The starting design was a 78-residue helical minibinder that lay with its third and fourth helices against a thioredoxin from Eubacteriales. All structures and binding outcomes described here came from computation, not measurement.

Target sequence: MIEEIKNSEEFENEIKSNAIVFADFYATWCMPCKMMSGIIDEIAKEHQEVKFIKIDVDQNTELAIKYNVMSIPTMIIFKNGNTSKTFIGVTDKSEIIAEF

Starting binder sequence: NEEEENRAIEEVSRKYSFNDLKRTAKRLLRKLARKTSNRLRVRWLAKIYKKYSKKPSKRASYYLYLFIKILRKAIAAQ

Modelled complex:
């Protein structure tokens, strides 16, 4: 199950607490984000070693700005608290898994 | 960290006025709007501008400064 992040404090706690975090920056009005959500759900079922979180950019404007999110969907993989890889737009499952 | 962010907020507020940052952000947002057909993205970015342009503060100035960097990258990518 993919956890919805409510604020910056929750986000930072997840990044620091988990070895691998996959963060999905999205908005409810974004149709490509809905397509990507389906792919992310599949990946999450197969990769229990990764913490999956999602961030609504309308509810978390400061996070979007801090992480330089300029279009959506934007997905960021964090490893041990550090940004490892950023994907912009709908991205194939295999490309994402390769960066775990 | 919080300490690094606070230092950045102070640095930006010393270098740039809130009104200058507000004007620059608005100009760049209008430029991006002319270059892209993605109306929902522009509306989202305009919402960000409105949030940080309402009330002067050091924190608002800092986020406008960061937002300007985002807008420049988005324009360059067009």
């Amino acid at each position: 199950m993919i956890e919805e992040i409510k604020n910056s404090e929750e986000f930072e706690n997840e990044i620091k607490s988990n070895a691998i975090v996959f963060a999905d920056f999205y908005a409810t009005w974004c149709m490509p984000c809905k397509m990507m959500s389906g792919i992310i759900d599949e990946i999450a079922k197969e990769h229990q070693e990764v913490k999956f979180i999602k961030i609504d950019v309308d509810q978390n404007t400061e996070l979007a700005i801090k992480y330089n999110v300029m279009s959506i969907p934007t997905m960021i993989i964090f490893k041990n608290g550090n940004t490892s890889k950023t994907f912009i737009g709908v991205t194939d499952k295999s490309e994402i898994i390769a960066e775990f | 960290n919080e300490e690094e962010e606070n230092r950045a907020i102070e640095e930006v507020s010393r270098k740039y006025s809130f009104n200058d940052l507000k004007r620059t952000a608005k100009r760049l947002l209008r430029k991006l709007a002319r270059k892209t057909s993605n109306r929902l993205r522009v509306r989202w970015l305009a919402k960000i501008y409105k949030k940080y342009s309402k009330k002067p503060s050091k924190r608002a100035s800092y986020y406008l400064y960061l937002f300007i960097k985002i807008l420049r990258k988005a324009i360059a990518a067009q």

Binder helix 3 ran from target Trp29, past Val57, Val69 and Met70, to the short target helix bearing Thr61, Glu62 and Ile65. Binder helix 4 lay alongside, reaching from target Glu62 to Asn68 and Met70. Each mutation was made in the binder, and each mutant was compared with the incumbent, the best design up to that point.

The first mutant combined p.Tyr63Pro and p.Leu66Ala in helix 4, where Tyr63 had rested on target Glu62 and Ile65, and Leu66 on that same isoleucine. It was predicted to come out behind the incumbent, and could not be placed reliably on the target. Proline disrupts helices and alanine offers little nonpolar surface, so either could have been responsible.

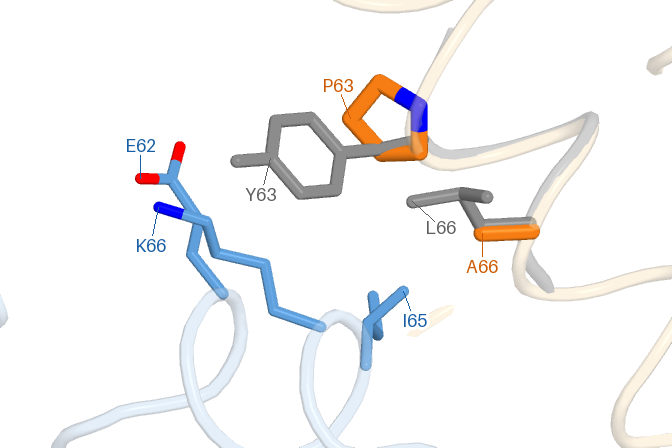
p.Tyr63Pro and p.Leu66Ala laid onto the incumbent's pose near target Glu62, Ile65 and Lys66, with old side chains gray, new ones orange and target residues blue. The close-ups each come from a single predicted structure, whose polar contacts are dashed; a bond that most other predictions lack is treated as absent in the text.

Further along helix 4, p.Ala74Pro replaced a residue that only grazed target Met70. The mutant's affinity was estimated to be lower than the incumbent's, and its position was uncertain. Proline lacks the backbone NH that a helix needs for hydrogen bonding, so it probably distorted this stretch.

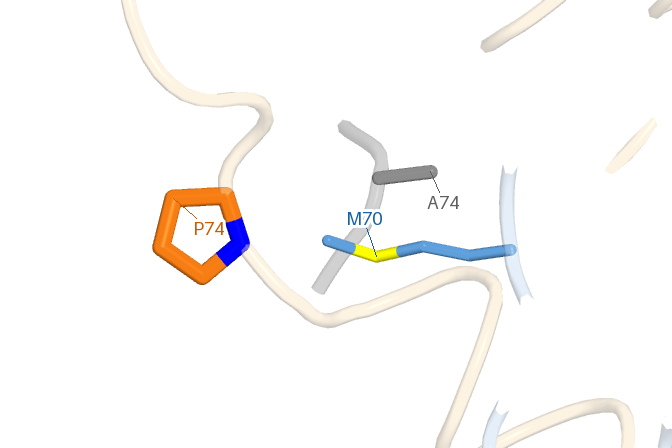
p.Ala74Pro laid onto the incumbent's pose beside target Met70.

In helix 3, p.Lys47Ala and p.Lys51Glu removed lysines that had brushed target Asp58 and leaned on target Thr61, respectively. Should the binder carry both, the prediction ran, its affinity would fall. No dependable binding mode emerged. Trading positive charge for negative near the target's aspartate may have been unfavorable.

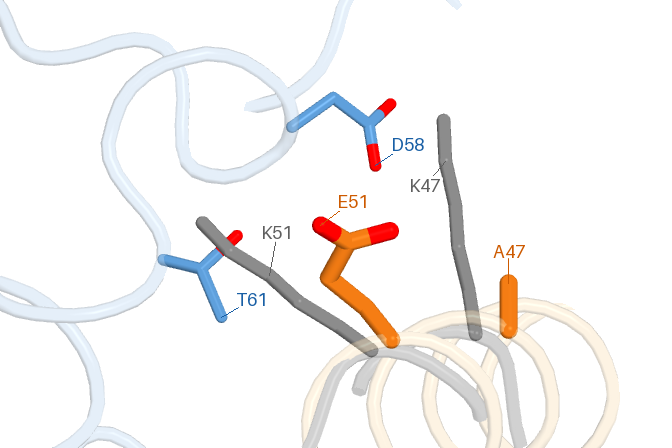
p.Lys47Ala and p.Lys51Glu laid onto the incumbent's pose near target Asp58 and Thr61.

Next came p.Ile70Val with p.Lys73Asp in helix 4. Ile70 had touched target Ile65, Asn68 and Met70, while Lys73 lay against the methionine. The computed call was far better, and this mutant became the incumbent. Val70 kept target Asn68 and Met70, Asp73 added a hydrogen bond to that asparagine, and binder Ala74 settled onto the methionine. Shorter side chains may have let the helix sit closer, though neither mutation was tested alone.

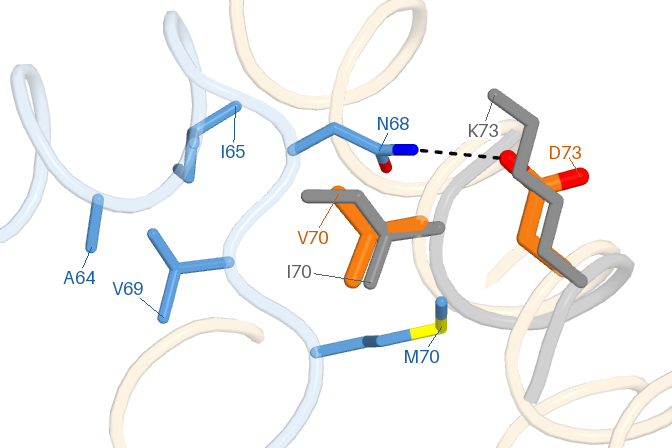
p.Ile70Val and p.Lys73Asp with target Ile65, Asn68 and Met70.

The following mutant paired p.Tyr52Phe in helix 3 with p.Lys69Arg in helix 4. Tyr52 had covered target Thr61 and Ile65 and hydrogen-bonded to Glu62, whereas Lys69 just reached target Asn68. With these introduced, binding was predicted to improve, and both were carried forward. Phe52 contacted target Thr61, Glu62 and Ile65 without the hydrogen bond, Arg69 remained peripheral, and binder Trp44 gained target Ser71. The site at 52 may have suited a wholly nonpolar ring.

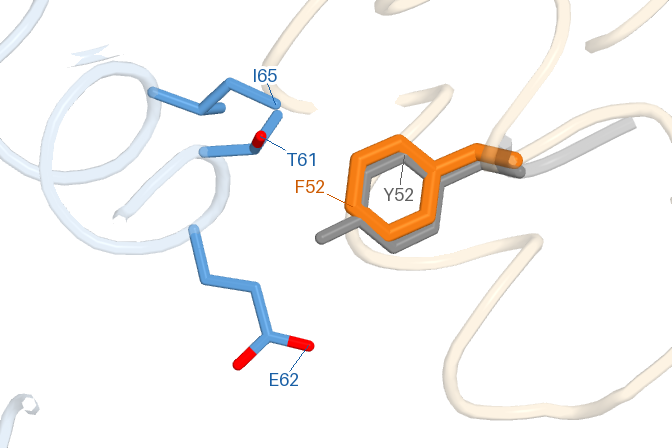
p.Tyr52Phe with target Thr61, Glu62 and Ile65.

Then p.Phe52Tyr put the hydroxyl back on the ring facing target Thr61, Glu62 and Ile65, leaving binder Arg69 in place. With it, the binder was predicted to rank below the incumbent. Tyr52 touched only the threonine and isoleucine and made no hydrogen bond. This isolated a preference for phenylalanine, perhaps because a hydroxyl gives up water here for little return.

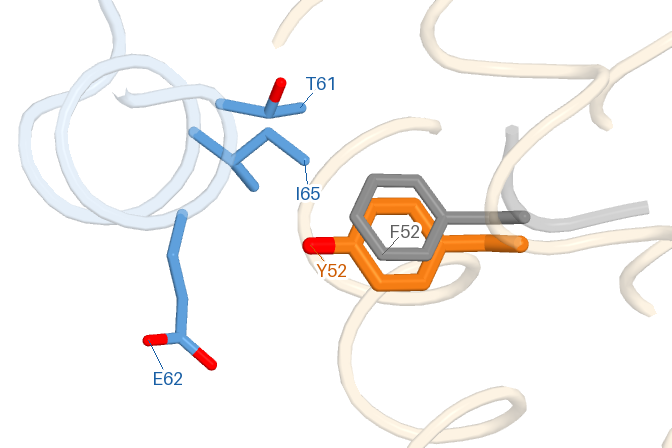
p.Phe52Tyr with target Thr61, Glu62 and Ile65.

Over in helix 1, p.Glu5Gln altered a residue that formed a salt bridge with target Lys66 in the incumbent. This mutant was expected to come out far behind. Gln5 had no lasting contact with the target. Glutamine is about the size of glutamate but neutral, which pointed to the charge as the useful feature.

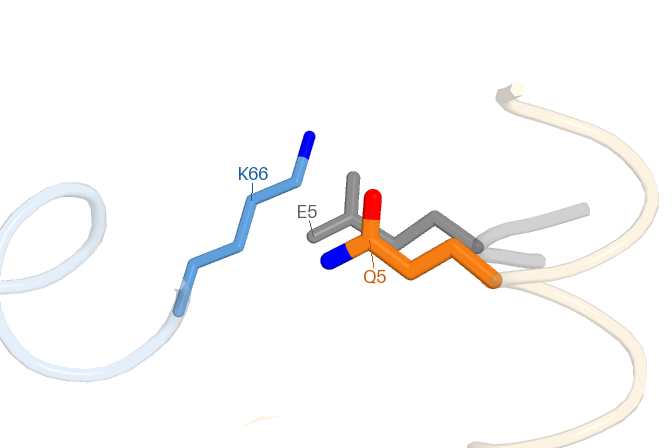
p.Glu5Gln with target Lys66.

The mutations p.Tyr63Leu and p.Asp73Arg were made together in helix 4. Tyr63 by now spanned target Glu62, Ile65 and Lys66, and Asp73 hydrogen-bonded to target Asn68. Affinity was estimated to be lower than the incumbent's. Leu63 reached only the glutamate and Arg73 touched the asparagine without bonding, although binder Phe67 gained contact with target Ile65. Either the lost ring or the lost hydrogen bond could explain the decline.

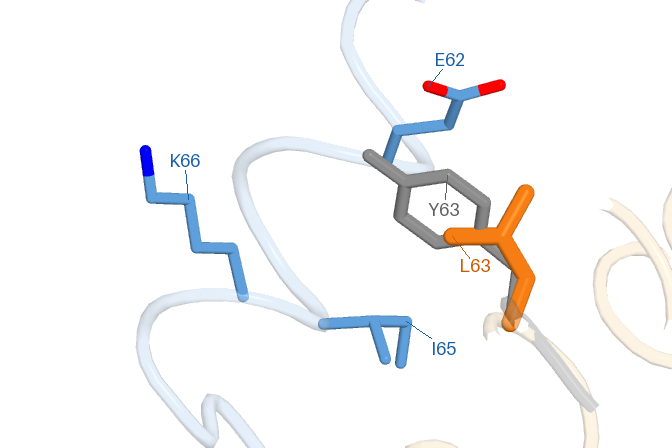
p.Tyr63Leu with target Glu62, Ile65 and Lys66.

Also in helix 4, p.Phe67Trp enlarged a ring that had only skimmed target Ile65. Should the binder carry it, affinity was predicted to fall steeply. Trp67 actually made fuller contact with the isoleucine, so the contacts did not explain the result. The larger ring may have crowded its neighbors within the binder.

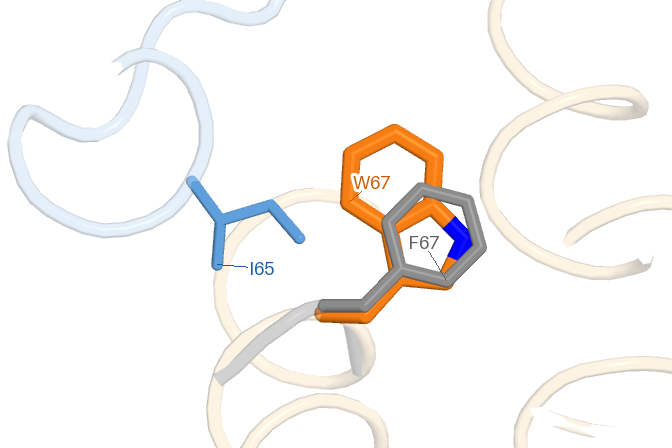
p.Phe67Trp with target Ile65.

Another mutant joined p.Ile48Asp in helix 3 to p.Leu66Tyr in helix 4. Both original residues had pressed against target Ile65, and Ile48 also met target Thr61. The computed call was far worse, with no trustworthy placement of the binder. A charge against a nonpolar patch and a bulky ring in a leucine's space were both plausible causes.

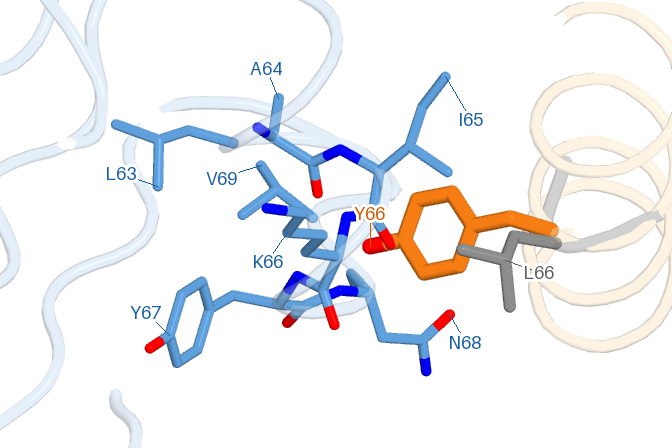
p.Leu66Tyr laid onto the incumbent's pose, with target residues Leu63 through Val69.

With p.Leu40Ile and p.Tyr63Phe, the changes fell on a helix 3 leucine beside target Trp29 and the helix 4 tyrosine over target Glu62, Ile65 and Lys66. If both were introduced, binding was expected to weaken. Ile40 kept the tryptophan, Phe63 lost the lysine, and binder Phe67 gained target Ile65. Tyrosine's extra reach may have mattered, but so might isoleucine's different branching.

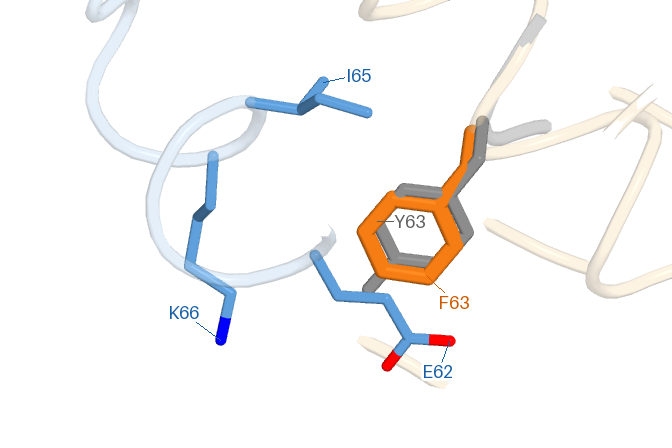
p.Tyr63Phe with target Glu62, Ile65 and Lys66.

The mutation p.Leu66Tyr returned, now with p.Ala74Val. These helix 4 positions had rested on target Ile65 and Met70, respectively. With this pair, the binder was predicted to rank far below the incumbent, and its docking was unresolved. Every mutant lacking binder Leu66 had now lost a reliable pose, suggesting a size-sensitive site, though each carried a second mutation. Valine, a poorer helix former than alanine, may have contributed.

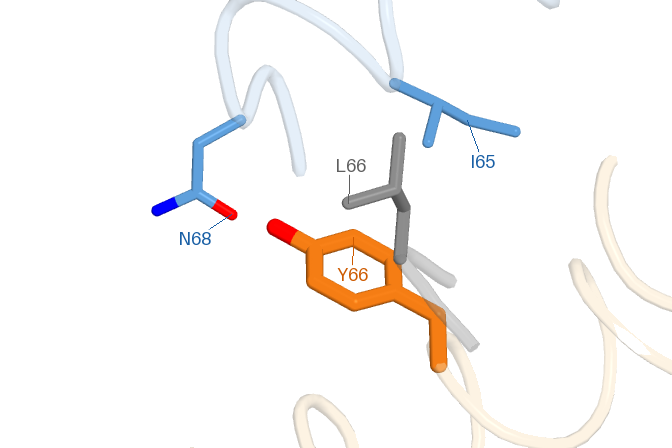
p.Leu66Tyr with target Ile65 and Asn68.

In helix 3, p.Trp44Tyr changed the large ring lying among target Trp29, Val57, Val69, Met70 and Ser71. The mutant was predicted to come out ahead, and it became the incumbent. Tyr44 gave up target Trp29 but gained Ile72 and a hydrogen bond to the Val69 backbone. Binder Leu40 extended its contacts to target Cys30, Pro32 and Ile72, while binder Arg41 lost its hydrogen bond to the target Met70 backbone. The slimmer ring probably let the helix nestle into these loops while still filling the site.

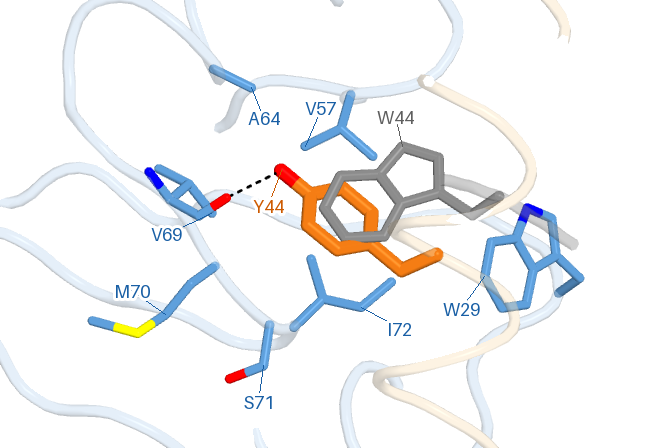
p.Trp44Tyr with target Trp29, Val57, Val69, Met70, Ser71 and Ile72.

The next pair was p.Ile48Leu in helix 3 and p.Arg59Gln in helix 4. Ile48 had sat on target Thr61 and Ile65, and Arg59 formed a salt bridge with target Glu62. Affinity was estimated to be much lower than the incumbent's. Leu48 kept its partners and binder Phe67 gained target Ile65, but Gln59 disengaged and binder Lys51 lost a hydrogen bond to the target Asp58 backbone. The broken salt bridge was a likely cause, though the leucine could not be excluded.

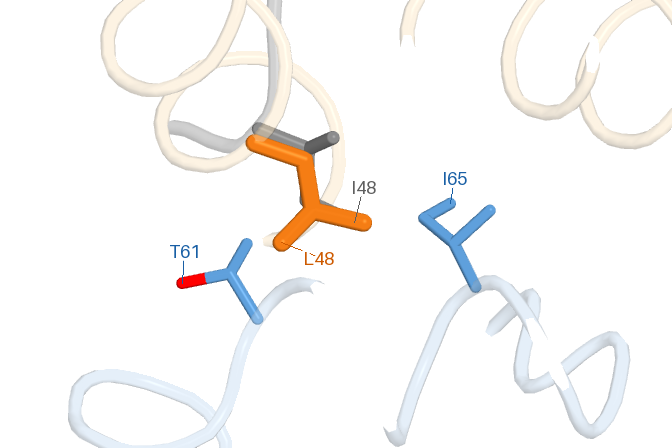
p.Ile48Leu with target Thr61 and Ile65.

Two helix 3 residues changed in p.Leu40His with p.Arg43Gly. Leu40 had contacted target Trp29, Cys30, Pro32 and Ile72, and Arg43 lay along the tryptophan. Should the binder carry both, its affinity was expected to drop. His40 retained only target Trp29 and Cys30, and Gly43 made no steady contact. Binder Arg41 gained a hydrogen bond to target Ser71, and binder Phe67 met target Ile65. Reduced nonpolar coverage, or glycine's loosening of the helix, may have outweighed those gains.

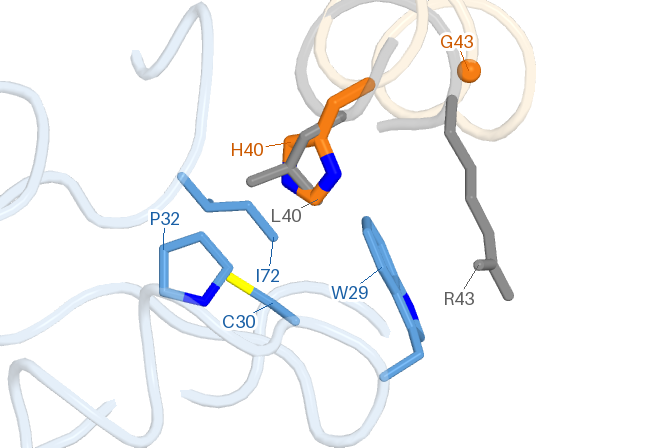
p.Leu40His and p.Arg43Gly with target Trp29, Cys30, Pro32 and Ile72.

Nearby, p.Leu45Ala shortened a helix 3 side chain that abutted target Met70. The computed call was far worse. Ala45 scarcely reached the methionine, which binder Ile48 and Phe67 now touched. Binder Arg41 exchanged its packing against target Ser71 for a hydrogen bond, binder Tyr44 lost that serine, and binder Leu40 lost target Cys30. The interface appeared to have shifted around a cavity.

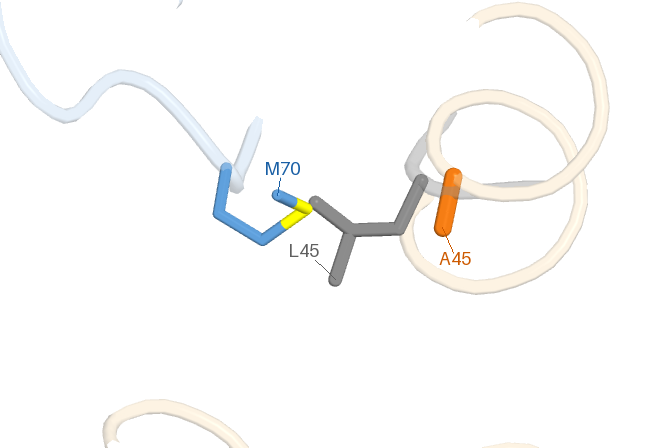
p.Leu45Ala with target Met70.

The mutation p.Tyr44Ser removed the helix 3 ring that contacted target Val57 and Val69 through Ile72 and hydrogen-bonded to the Val69 backbone. If it was introduced, binding was predicted to weaken sharply. The complex had no well-defined arrangement. Serine kept a hydroxyl but was presumably too short to reach the backbone or fill the space that tyrosine and tryptophan had occupied.

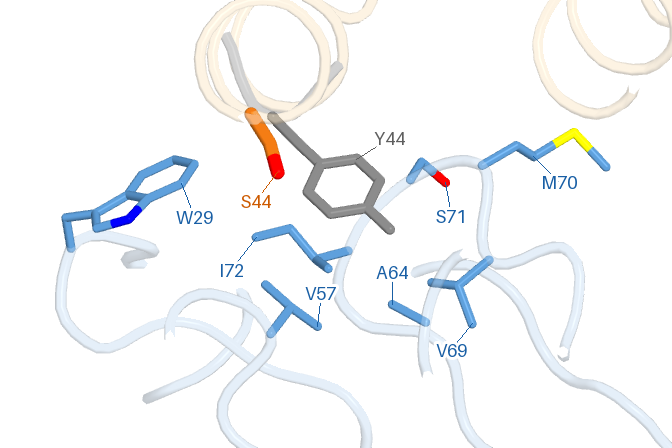
p.Tyr44Ser laid onto the incumbent's pose near target Trp29, Val57, Val69, Met70, Ser71 and Ile72.

Further along helix 3, p.Phe52Asp replaced the ring over target Thr61, Glu62 and Ile65. With it, the binder was expected to rank far below the incumbent. Asp52 only grazed the threonine and isoleucine. Binder Lys47 lost its salt bridge to target Asp58, binder Lys51 its hydrogen bond to target Thr61, and binder Tyr63 its contact with target Lys66. Aspartate probably left nonpolar surface uncovered while repelling the target's glutamate.

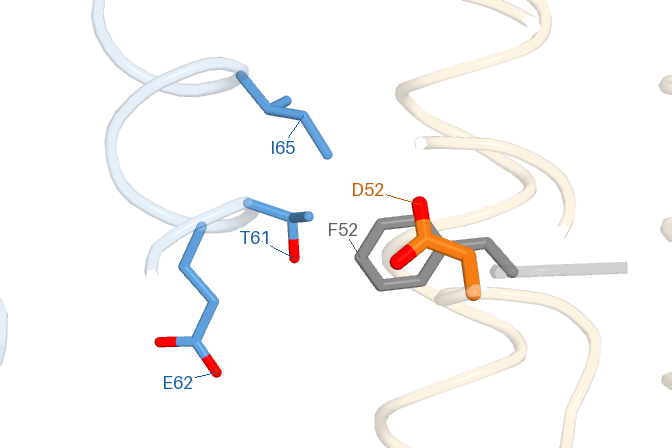
p.Phe52Asp with target Thr61, Glu62 and Ile65.

The mutation p.Glu5Gln was tried again, this time alongside binder Tyr44, with Glu5 still forming its salt bridge to target Lys66. It was predicted to come out behind the incumbent, though less severely than before. Gln5 now hydrogen-bonded to the lysine, while binder Lys51 lost its bond to the target Asp58 backbone. A neutral partner apparently replaced the charge pair only in part.

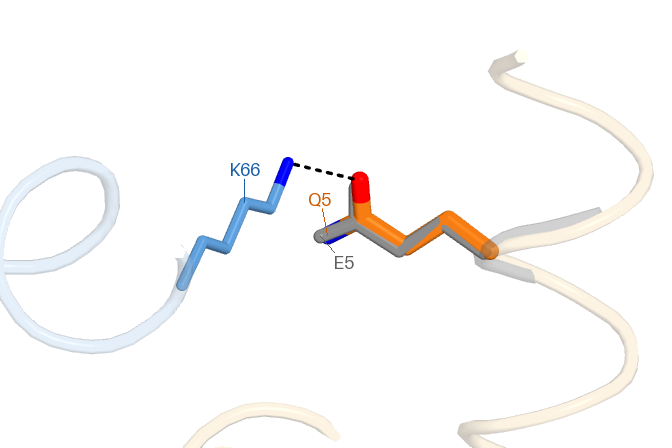
p.Glu5Gln with target Lys66.

The best design overall carried p.Trp44Tyr, p.Tyr52Phe, p.Lys69Arg, p.Ile70Val and p.Lys73Asp. It was predicted to bind far better than the start, with a confidently modelled interface.

Final binder sequence: NEEEENRAIEEVSRKYSFNDLKRTAKRLLRKLARKTSNRLRVRYLAKIYKKFSKKPSKRASYYLYLFIRVLRDAIAAQ

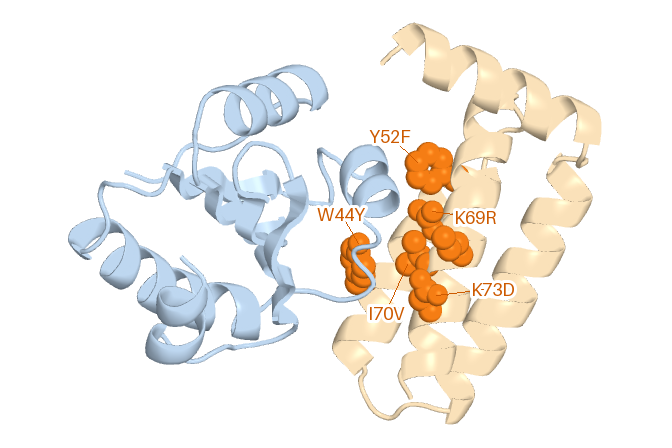
The final complex, with the target pale blue, the binder pale orange and side chains that differ from the start as orange spheres.

For this target, the predictions favored nonpolar coverage of its Ile65, Met70 and neighboring loops, bordered by complementary charges. The clearest binder preferences were tyrosine at 44, filling the loop site and bonding to the target Val69 backbone; leucine at 45, against target Met70; phenylalanine at 52, over target Thr61 and Ile65; and glutamate at 5, opposite target Lys66.

Evidence from paired mutations was less specific. It favored binder Leu40 and Arg43 near target Trp29, Ile48, Tyr63 and Leu66 around target Ile65, and compact Val70 and Asp73 by target Asn68. It also supported positive charges at binder 47 and 51 near target Asp58, and at binder 59 opposite target Glu62.

The predictions argued against proline in binder helix 4, small side chains at 44 or 45, acidic ones at 48 or 52, extra bulk at 66 or 67, and neutralizing the binder's salt-bridge partners.